# Antibody substitutions against a Saponaria X8 domain protein

The surface covered by this antibody Fv is a patch of loops, a short stretch of strand and part of a helix on an X8 domain-containing protein from Saponaria officinalis. Every structure and every effect on binding described here is computed, not measured.

Target sequence: MLCILALILFTIVESREQRELRGVATTYCVAVDRASNAQLQGAINYVCSKGVNCGIIKPGGSCYNPNTLNFHASAVMNAYFKAHGAQGPFCAEGPLKNIGMLTFTDPSQGSCKFS

Starting design: VH: EVQLQQSGPELVQPGASVKISCKTSGYSNTYAIYHWVKQSHGKSLEWIGGIISSNSETSYKQSFKDKATLTVDKSSSTAYMELNSLTSEDSAVYYCATGGFAYWGQGTLVTVSA VL: DILLTQSPAILSVSPGERVSFSCRASQSVENALHWFQQRINGSPRLLIEYADSPASGIPSRFSGSGSGTDFTLTINSVESEDIADYYCQQINSLPLTFGSGTKLEIK

Co-folded model of the target and the binder:
Amino acid sequence: MLCILALILFTIVESREQRELRGVATTYCVAVDRASNAQLQGAINYVCSKGVNCGIIKPGGSCYNPNTLNFHASAVMNAYFKAHGAQGPFCAEGPLKNIGMLTFTDPSQGSCKFS
Amino acid sequence: EVQLQQSGPELVQPGASVKISCKTSGYSNTYAIYHWVKQSHGKSLEWIGGIISSNSETSYKQSFKDKATLTVDKSSSTAYMELNSLTSEDSAVYYCATGGFAYWGQGTLVTVSA
Amino acid sequence: DILLTQSPAILSVSPGERVSFSCRASQSVENALHWFQQRINGSPRLLIEYADSPASGIPSRFSGSGSGTDFTLTINSVESEDIADYYCQQINSLPLTFGSGTKLEIK
């Protein structure tokens, strides 16, 4: 009885949050400048485990340069965010909670497109 | 139910400023992005700009950069738009929107007296 | 800025007829195109998001199609409550832009 009520309430809350948190396509998710290397690597590992094409941040990938951990994390974090409809929670989920930042500013560089 | 409640109509003199509020109820949302839209009488909708609640970052259409200032108070779930140096060209209904444009305020009529 | 051109400016139809609204973008917006309904004295109402996905609570008679530069909103059997202005909006690039609108009249 209690478990069924909790599931129903969770579903209702989740639906309202998803609708209300829906962003627009011109929003990006990036890692904050103050993020530690451990946090950045944790974010990369997380989003790559969720099916993001992380080949883009490997040598020869479109987002390998600039070769910094912050840029690599930002590129795959943003790919994850866009794959989920550019919704705010996907920039703050799990390991991203303390390092993900929404922005209107396109962080694309060279061959790396954040779109 | 999510509701965006805007402040009431404004009748102002040329050169004045007005600050319109947009309060979200039925949900507290630290990730909300608020957009502001102008609609002059009998005309289409024009995007003014947007603000990200979590960090107060703004983006403006170029023509509104010197006209509008967007702010947000996260603790009260309220977004604000201030219009400065008002002229008759600024007379319009102004809307706030959030949730990827799924939710709209009721509009605020601003009339700049001749 | 991406210009959205809506045609025609006015559609006049009888209840039960099928009607289509056209929106053309000056450059590709991929699928990042929304449709809105605005009744007299009302706020805009999101009908279709991302070209073809009905928003929550939208009647099944509304549908959207298209990608790139050419987009269509369709009402498969118009009802009298559909009297409104209809706008497209692109959300692909800043600044966000709206079309000029199409007024739907019901005979």

Numbering is sequential along each chain. Binder residues are marked VH or VL, and unmarked residues belong to the target.

## Mutant 1

Q: In which direction does VH threonine 58 to aspartate, with VL glutamate 49 to methionine, push binding? The threonine grazes target Phe104, and the glutamate forms a salt bridge with target Arg22.

A: Nowhere; predicted binding stays about level, and the starting design remains the running best. VH Asp58 still grazes Phe104, while VL Met49 makes no lasting contact. The salt bridge may be dispensable, though neither substitution is tested alone.

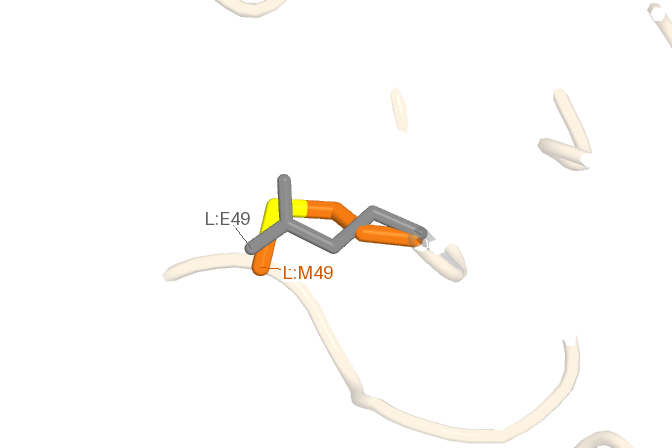
VL glutamate 49 to methionine, with the old binder overlaid on the new pose, the old side chain gray and the new orange; target residues, blue in other close-ups, are too distant to draw. The close-ups each come from a single predicted structure, whose polar contacts are dashed; the text follows the consensus of the predictions, so the two can differ.

## Mutant 2

Q: Can you tell me whether VH isoleucine 52 to glutamate affects binding? The isoleucine rests against Leu102, Thr103 and Phe104.

A: It seems to: predicted binding weakens sharply, and the substitution is dropped. The mutant cannot be placed reliably on the target, so its contacts are unknown. A carboxylate probably pays dearly for shedding water against this largely nonpolar patch.

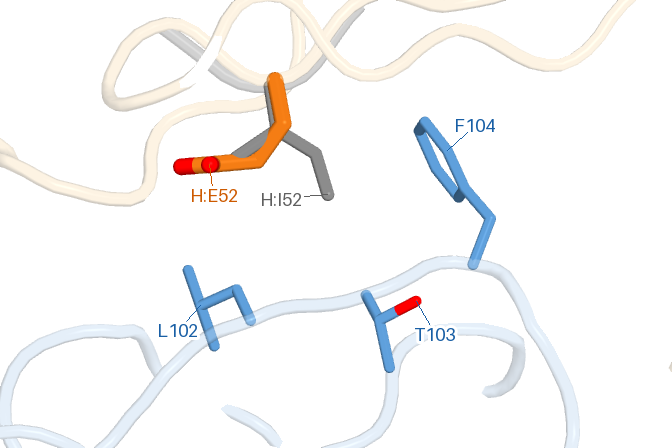
VH isoleucine 52 to glutamate, overlaid on the earlier pose beside Leu102, Thr103 and Phe104.

## Mutant 3

Q: In your assessment, does VH isoleucine 33 to aspartate damage binding? The isoleucine lies against Thr27 and Phe104.

A: It does; modelled binding suffers, and the isoleucine stays. VH Asp33 hydrogen-bonds to Thr27 but loses the packing. That bond apparently cannot compensate for putting a charge in place of hydrocarbon beside the Phe104 ring.

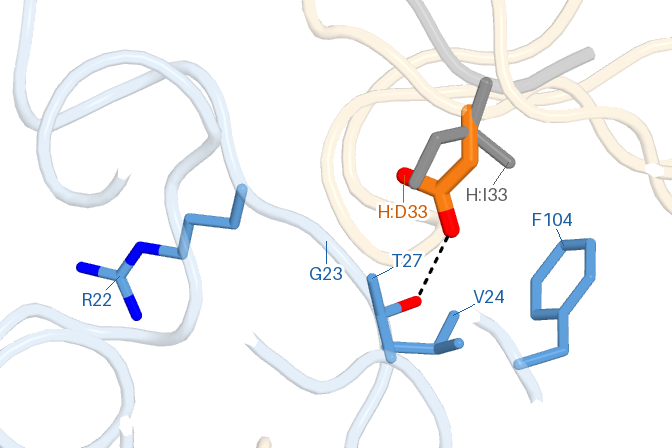
VH isoleucine 33 to aspartate, with Arg22, Val24, Thr27 and Phe104.

## Mutant 4

Q: By your best estimate, does VL alanine 55 to methionine, with VL isoleucine 91 to threonine, strengthen, weaken or preserve binding? The alanine has no stable contact, and the isoleucine brushes Val24, Ala25 and Thr26.

A: Strengthens it, by this prediction, and both substitutions enter the running best. VL Met55 just reaches Arg19, and VL Thr91 brushes Ala25 and Thr26. Elsewhere, VH Tyr31 gains packing with Glu93 and Leu102 and a hydrogen bond to Glu93. The interface may settle more snugly, but neither substitution can claim the credit alone.

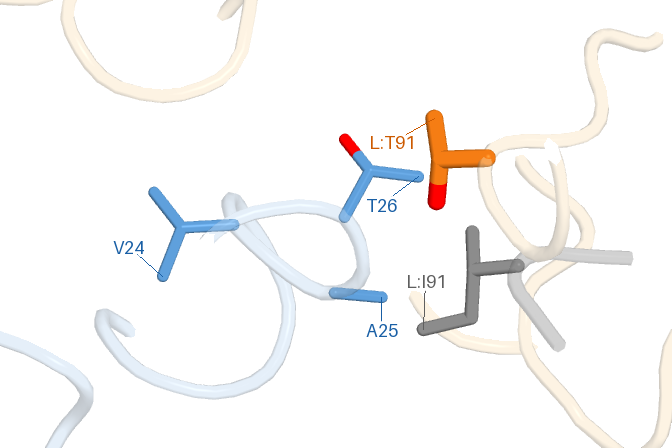
VL isoleucine 91 to threonine, with Val24, Ala25 and Thr26.

## Mutant 5

Q: Does VH tyrosine 31 to glutamine improve binding, or is it a liability? The tyrosine contacts Gly88, Pro89, Ala92, Glu93 and Leu102, and hydrogen-bonds to Glu93.

A: It's a predicted liability and is not kept. VH Gln31 touches Leu102 and hydrogen-bonds to the backbone of Gly100 and Leu102, while VH Ile33 and VH Glu57 add contacts. These gains seem not to replace the broad ring surface and the bond to Glu93.

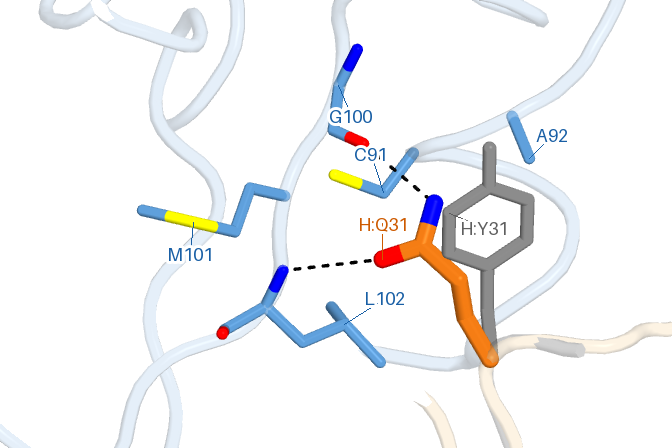
VH tyrosine 31 to glutamine, with the old binder overlaid on the new pose near Ala92, Gly100 and Leu102.

## Mutant 6

Q: In which direction does VH tyrosine 31 to arginine push binding? It replaces the same ring that lies along Gly88, Pro89 and Ala92 and bonds to Glu93.

A: Steeply downward in the prediction, so the running best stands. VH Arg31 touches Ala92 and bonds to the Lys97 backbone, but the pose shifts and VL Tyr50 leaves Arg22. No salt bridge to Glu93 appears, and a flexible, charged chain probably fits this surface poorly.

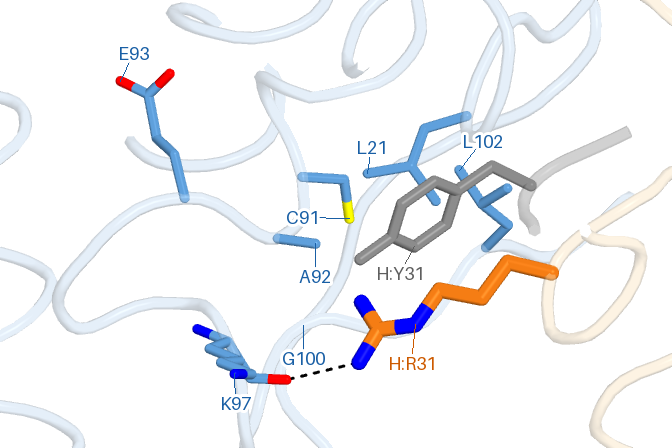
VH tyrosine 31 to arginine, with Ala92, Glu93, Lys97 and Leu102.

## Mutant 7

Q: Can you tell me whether VH threonine 30 to lysine affects binding? The threonine has no consistent contact with the target.

A: It seems to: computed binding improves, and this becomes the running best. VH Lys30 forms a salt bridge with Glu93, although VL Tyr50 loses its packing against Arg22. The likely benefit is a complementary charge supplied from a previously idle position, with the neighbouring tyrosine retained.

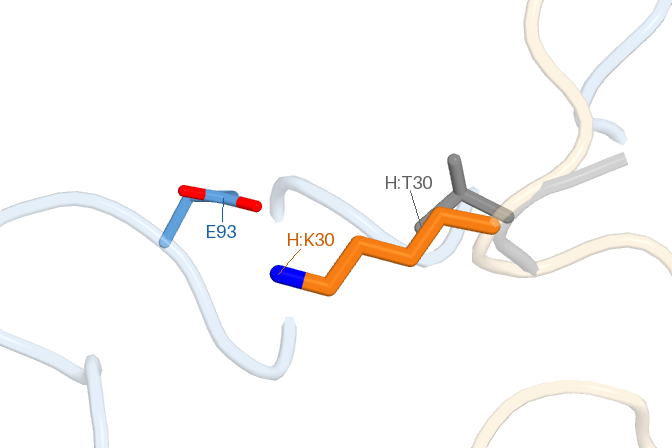
VH threonine 30 to lysine, with Glu93.

## Mutant 8

Q: Would you judge that VH glycine 100 to tryptophan, with VL threonine 91 to leucine, damages binding? The glycine shares a backbone hydrogen bond with Arg22. The threonine now shares one with Thr26 and also rests on Val24.

A: It does; predicted binding suffers badly, and both are discarded. VH Trp100 only skims Thr27 and Gly85 through Gln87, while VL Leu91 skims Val24 through Thr26. The backbone bonds vanish, perhaps because added bulk holds the chains apart. Either substitution could be responsible.

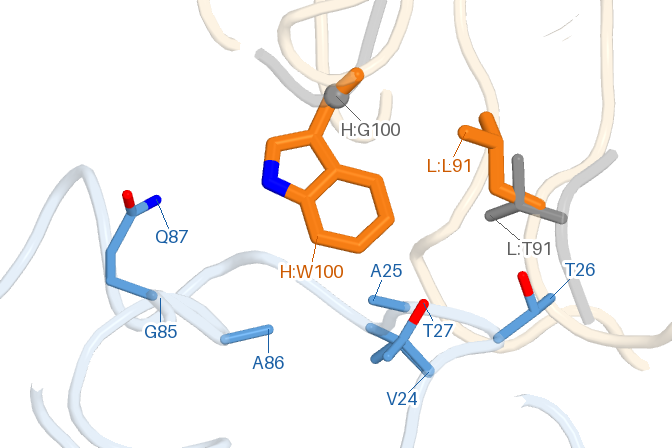
VH glycine 100 to tryptophan and VL threonine 91 to leucine, with Val24 through Thr27 and Gly85 through Gln87.

## Mutant 9

Q: What is your best estimate: does VH alanine 32 to arginine strengthen, weaken or preserve binding? The alanine makes no lasting target contact.

A: Strengthens it, by the computed estimate, and the arginine joins the running best. VH Arg32 only brushes Glu20 and Leu21. VH Gly99 gains a backbone hydrogen bond with Glu20, while packing is lost between VH Tyr27 and Glu20 and between VH Ile33 and Thr27. The benefit may be indirect, since the arginine's own contacts hardly explain it.

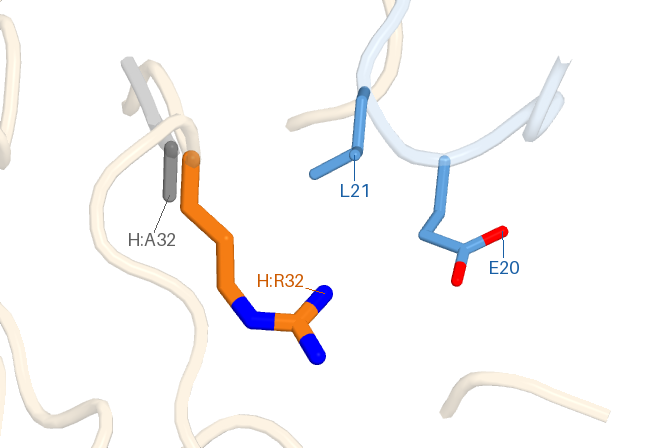
VH alanine 32 to arginine, with Glu20 and Leu21.

## Mutant 10

Q: Does VH isoleucine 52 to leucine improve binding, or is it a liability? The isoleucine still covers Leu102, Thr103 and Phe104.

A: Neither; it's about neutral as modelled, so the isoleucine stays. VH Leu52 covers the same residues, though the bond between VH Gly99 and Glu20 is lost. A hydrophobic side chain of similar size appears to serve about as well.

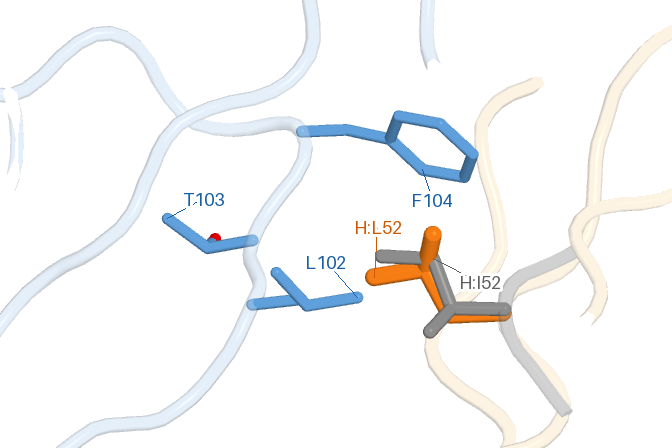
VH isoleucine 52 to leucine, with Leu102, Thr103 and Phe104.

## Mutant 11

Q: In which direction does VH isoleucine 52 to proline push binding? Again, the old side chain sits on Leu102, Thr103 and Phe104.

A: Far downward, as predicted here, and the mutant is set aside. No dependable pose emerges. Proline is nonpolar, but its short ring constrains the backbone and may distort the loop or fail to reach the patch.

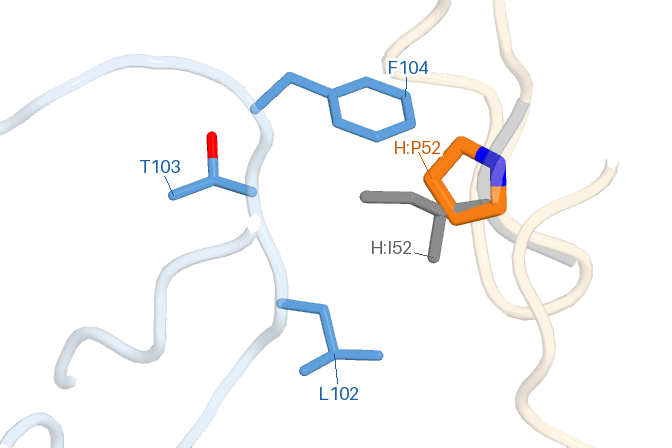
VH isoleucine 52 to proline, overlaid on the earlier pose beside Leu102, Thr103 and Phe104.

## Mutant 12

Q: Can you tell me whether VH phenylalanine 101 to leucine, with VL leucine 94 to tyrosine, affects binding? The old residues lean on Val24 and Thr26, respectively.

A: It seems to: modelled binding weakens, and neither is kept. VH Leu101 loses hold of Val24. VL Tyr94 hydrogen-bonds to Thr26 and lies against Thr26 and Phe104, and VH Arg32 gains a salt bridge with Glu20. The lost aromatic packing may outweigh these gains, but the two substitutions are not tested separately.

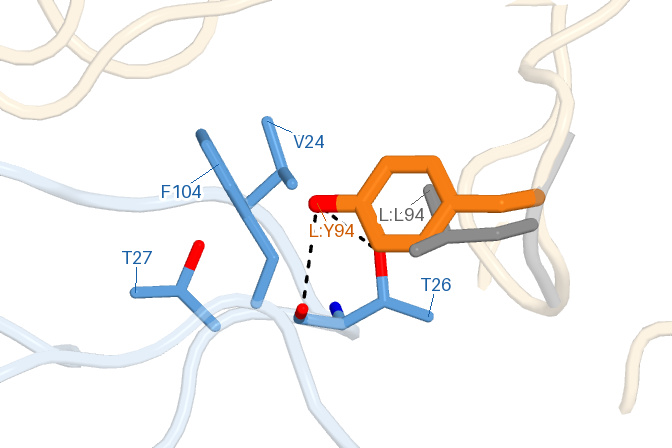
VL leucine 94 to tyrosine, with Val24, Thr26, Thr27 and Phe104.

## Mutant 13

Q: In your assessment, does VH serine 53 to alanine, with VL methionine 55 to alanine, damage binding? The serine has no stable contact, and the methionine now rests against Arg19.

A: It doesn't; predicted binding is roughly stable, and the running best keeps its serine and methionine. Neither alanine engages the target steadily. The methionine's contact therefore looks nonessential here, unless the other substitution offsets its loss.

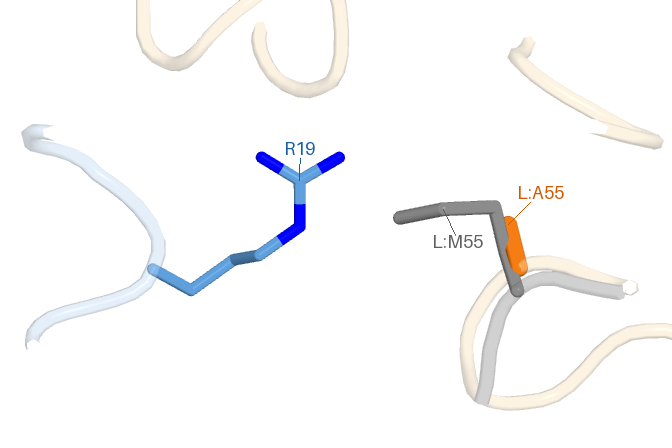
VL methionine 55 to alanine, with Arg19.

## Mutant 14

Q: Could you estimate whether VH tyrosine 31 to lysine strengthens, weakens or preserves binding? The tyrosine now touches Leu21, Gly88, Pro89, Ala92 and Glu93, and still hydrogen-bonds to Glu93.

A: Weakens it greatly, by this prediction, so the tyrosine stays. VH Lys31 touches Ala92 and bonds to the backbone of Cys91 and Gly100, while VH Gly99 loses its bonds to Arg19 and Glu20. As with glutamine and arginine, a flexible polar chain seems unable to stand in for the ring.

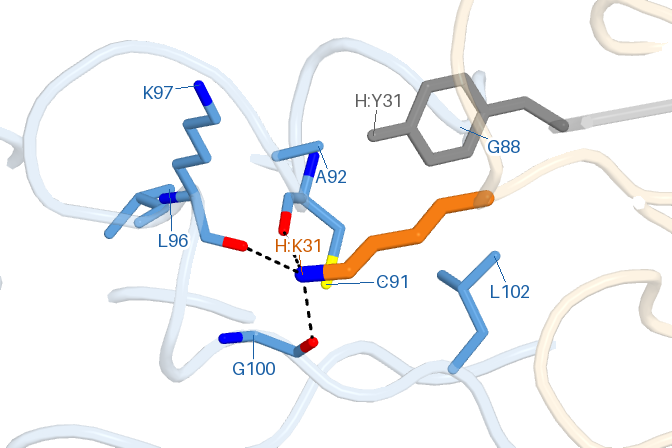
VH tyrosine 31 to lysine, with Gly88, Cys91, Ala92 and Gly100.

## Mutant 15

Q: Does VL alanine 32 to serine improve binding, or is it a liability? The alanine lightly touches Ala25.

A: Neither; the computed effect is about neutral, and the running best is unchanged. VL Ser32 touches Ala25 just as lightly, and VH Tyr27 gains a hydrogen bond to Gln18. So marginal a contact probably accommodates either small residue.

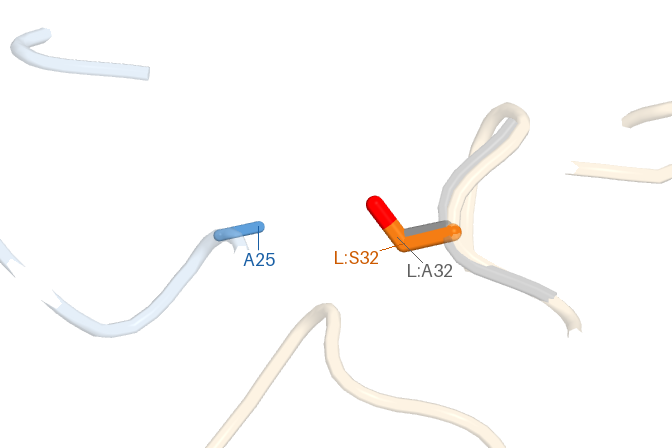
VL alanine 32 to serine, with Ala25.

## Mutant 16

Q: In which direction does VH glycine 99 to aspartate push binding? The glycine's backbone hydrogen-bonds to Arg19 and to the backbone of Glu20.

A: Sharply downward in the model, and the glycine is retained. VH Asp99 loses those bonds and merely grazes Glu20 and Arg22. Other binder residues lose packing along Arg19 through Leu21, despite gains elsewhere. The added side chain may crowd this close approach, and its charge may repel Glu20.

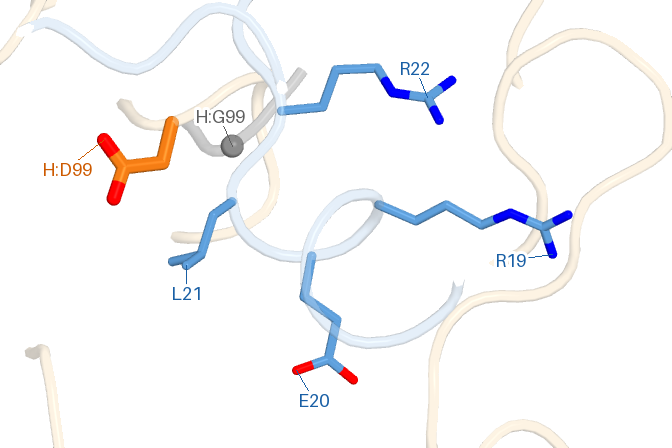
VH glycine 99 to aspartate, with Arg19, Glu20, Leu21 and Arg22.

## The final design

The overall best is mutant 9, which carries VL alanine 55 to methionine, VL isoleucine 91 to threonine, VH threonine 30 to lysine and VH alanine 32 to arginine. It is predicted to bind far better than the start, with a confidently modelled interface.

Final sequence: VH: EVQLQQSGPELVQPGASVKISCKTSGYSNKYRIYHWVKQSHGKSLEWIGGIISSNSETSYKQSFKDKATLTVDKSSSTAYMELNSLTSEDSAVYYCATGGFAYWGQGTLVTVSA VL: DILLTQSPAILSVSPGERVSFSCRASQSVENALHWFQQRINGSPRLLIEYADSPMSGIPSRFSGSGSGTDFTLTINSVESEDIADYYCQQTNSLPLTFGSGTKLEIK

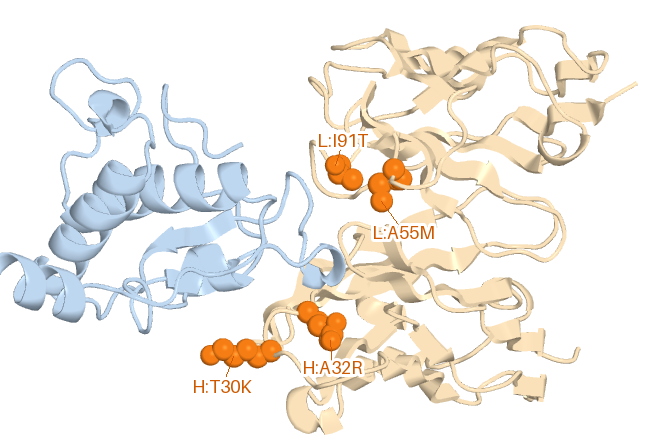
The final complex, with the target pale blue, the binder pale orange and side chains that differ from the start as orange spheres.

## What this target wants

The predictions favor tyrosine at VH 31, spread over Gly88, Pro89 and Ala92 and bonded to Glu93. Around Phe104 they favor aliphatic side chains: isoleucine at VH 33, and isoleucine or leucine at VH 52. VH Asn55 and VH Glu57 add hydrogen bonds along Leu102 through Phe104, though neither is varied.

Along Arg19 through Val24, they favor a close backbone approach with glycine at VH 99. Paired substitutions also suggest keeping VH Gly100, VH Phe101 and VL Thr91. Positive residues are favored at VH 30 and VH 32, near Glu93 and Glu20, although neither holds a steady salt bridge in the final model.

The changes the predictions warn against are acidic residues at VH 33, VH 52 or VH 99, proline at VH 52, flexible polar replacements for VH Tyr31 and, less certainly, added bulk at VH 100 or VL 91.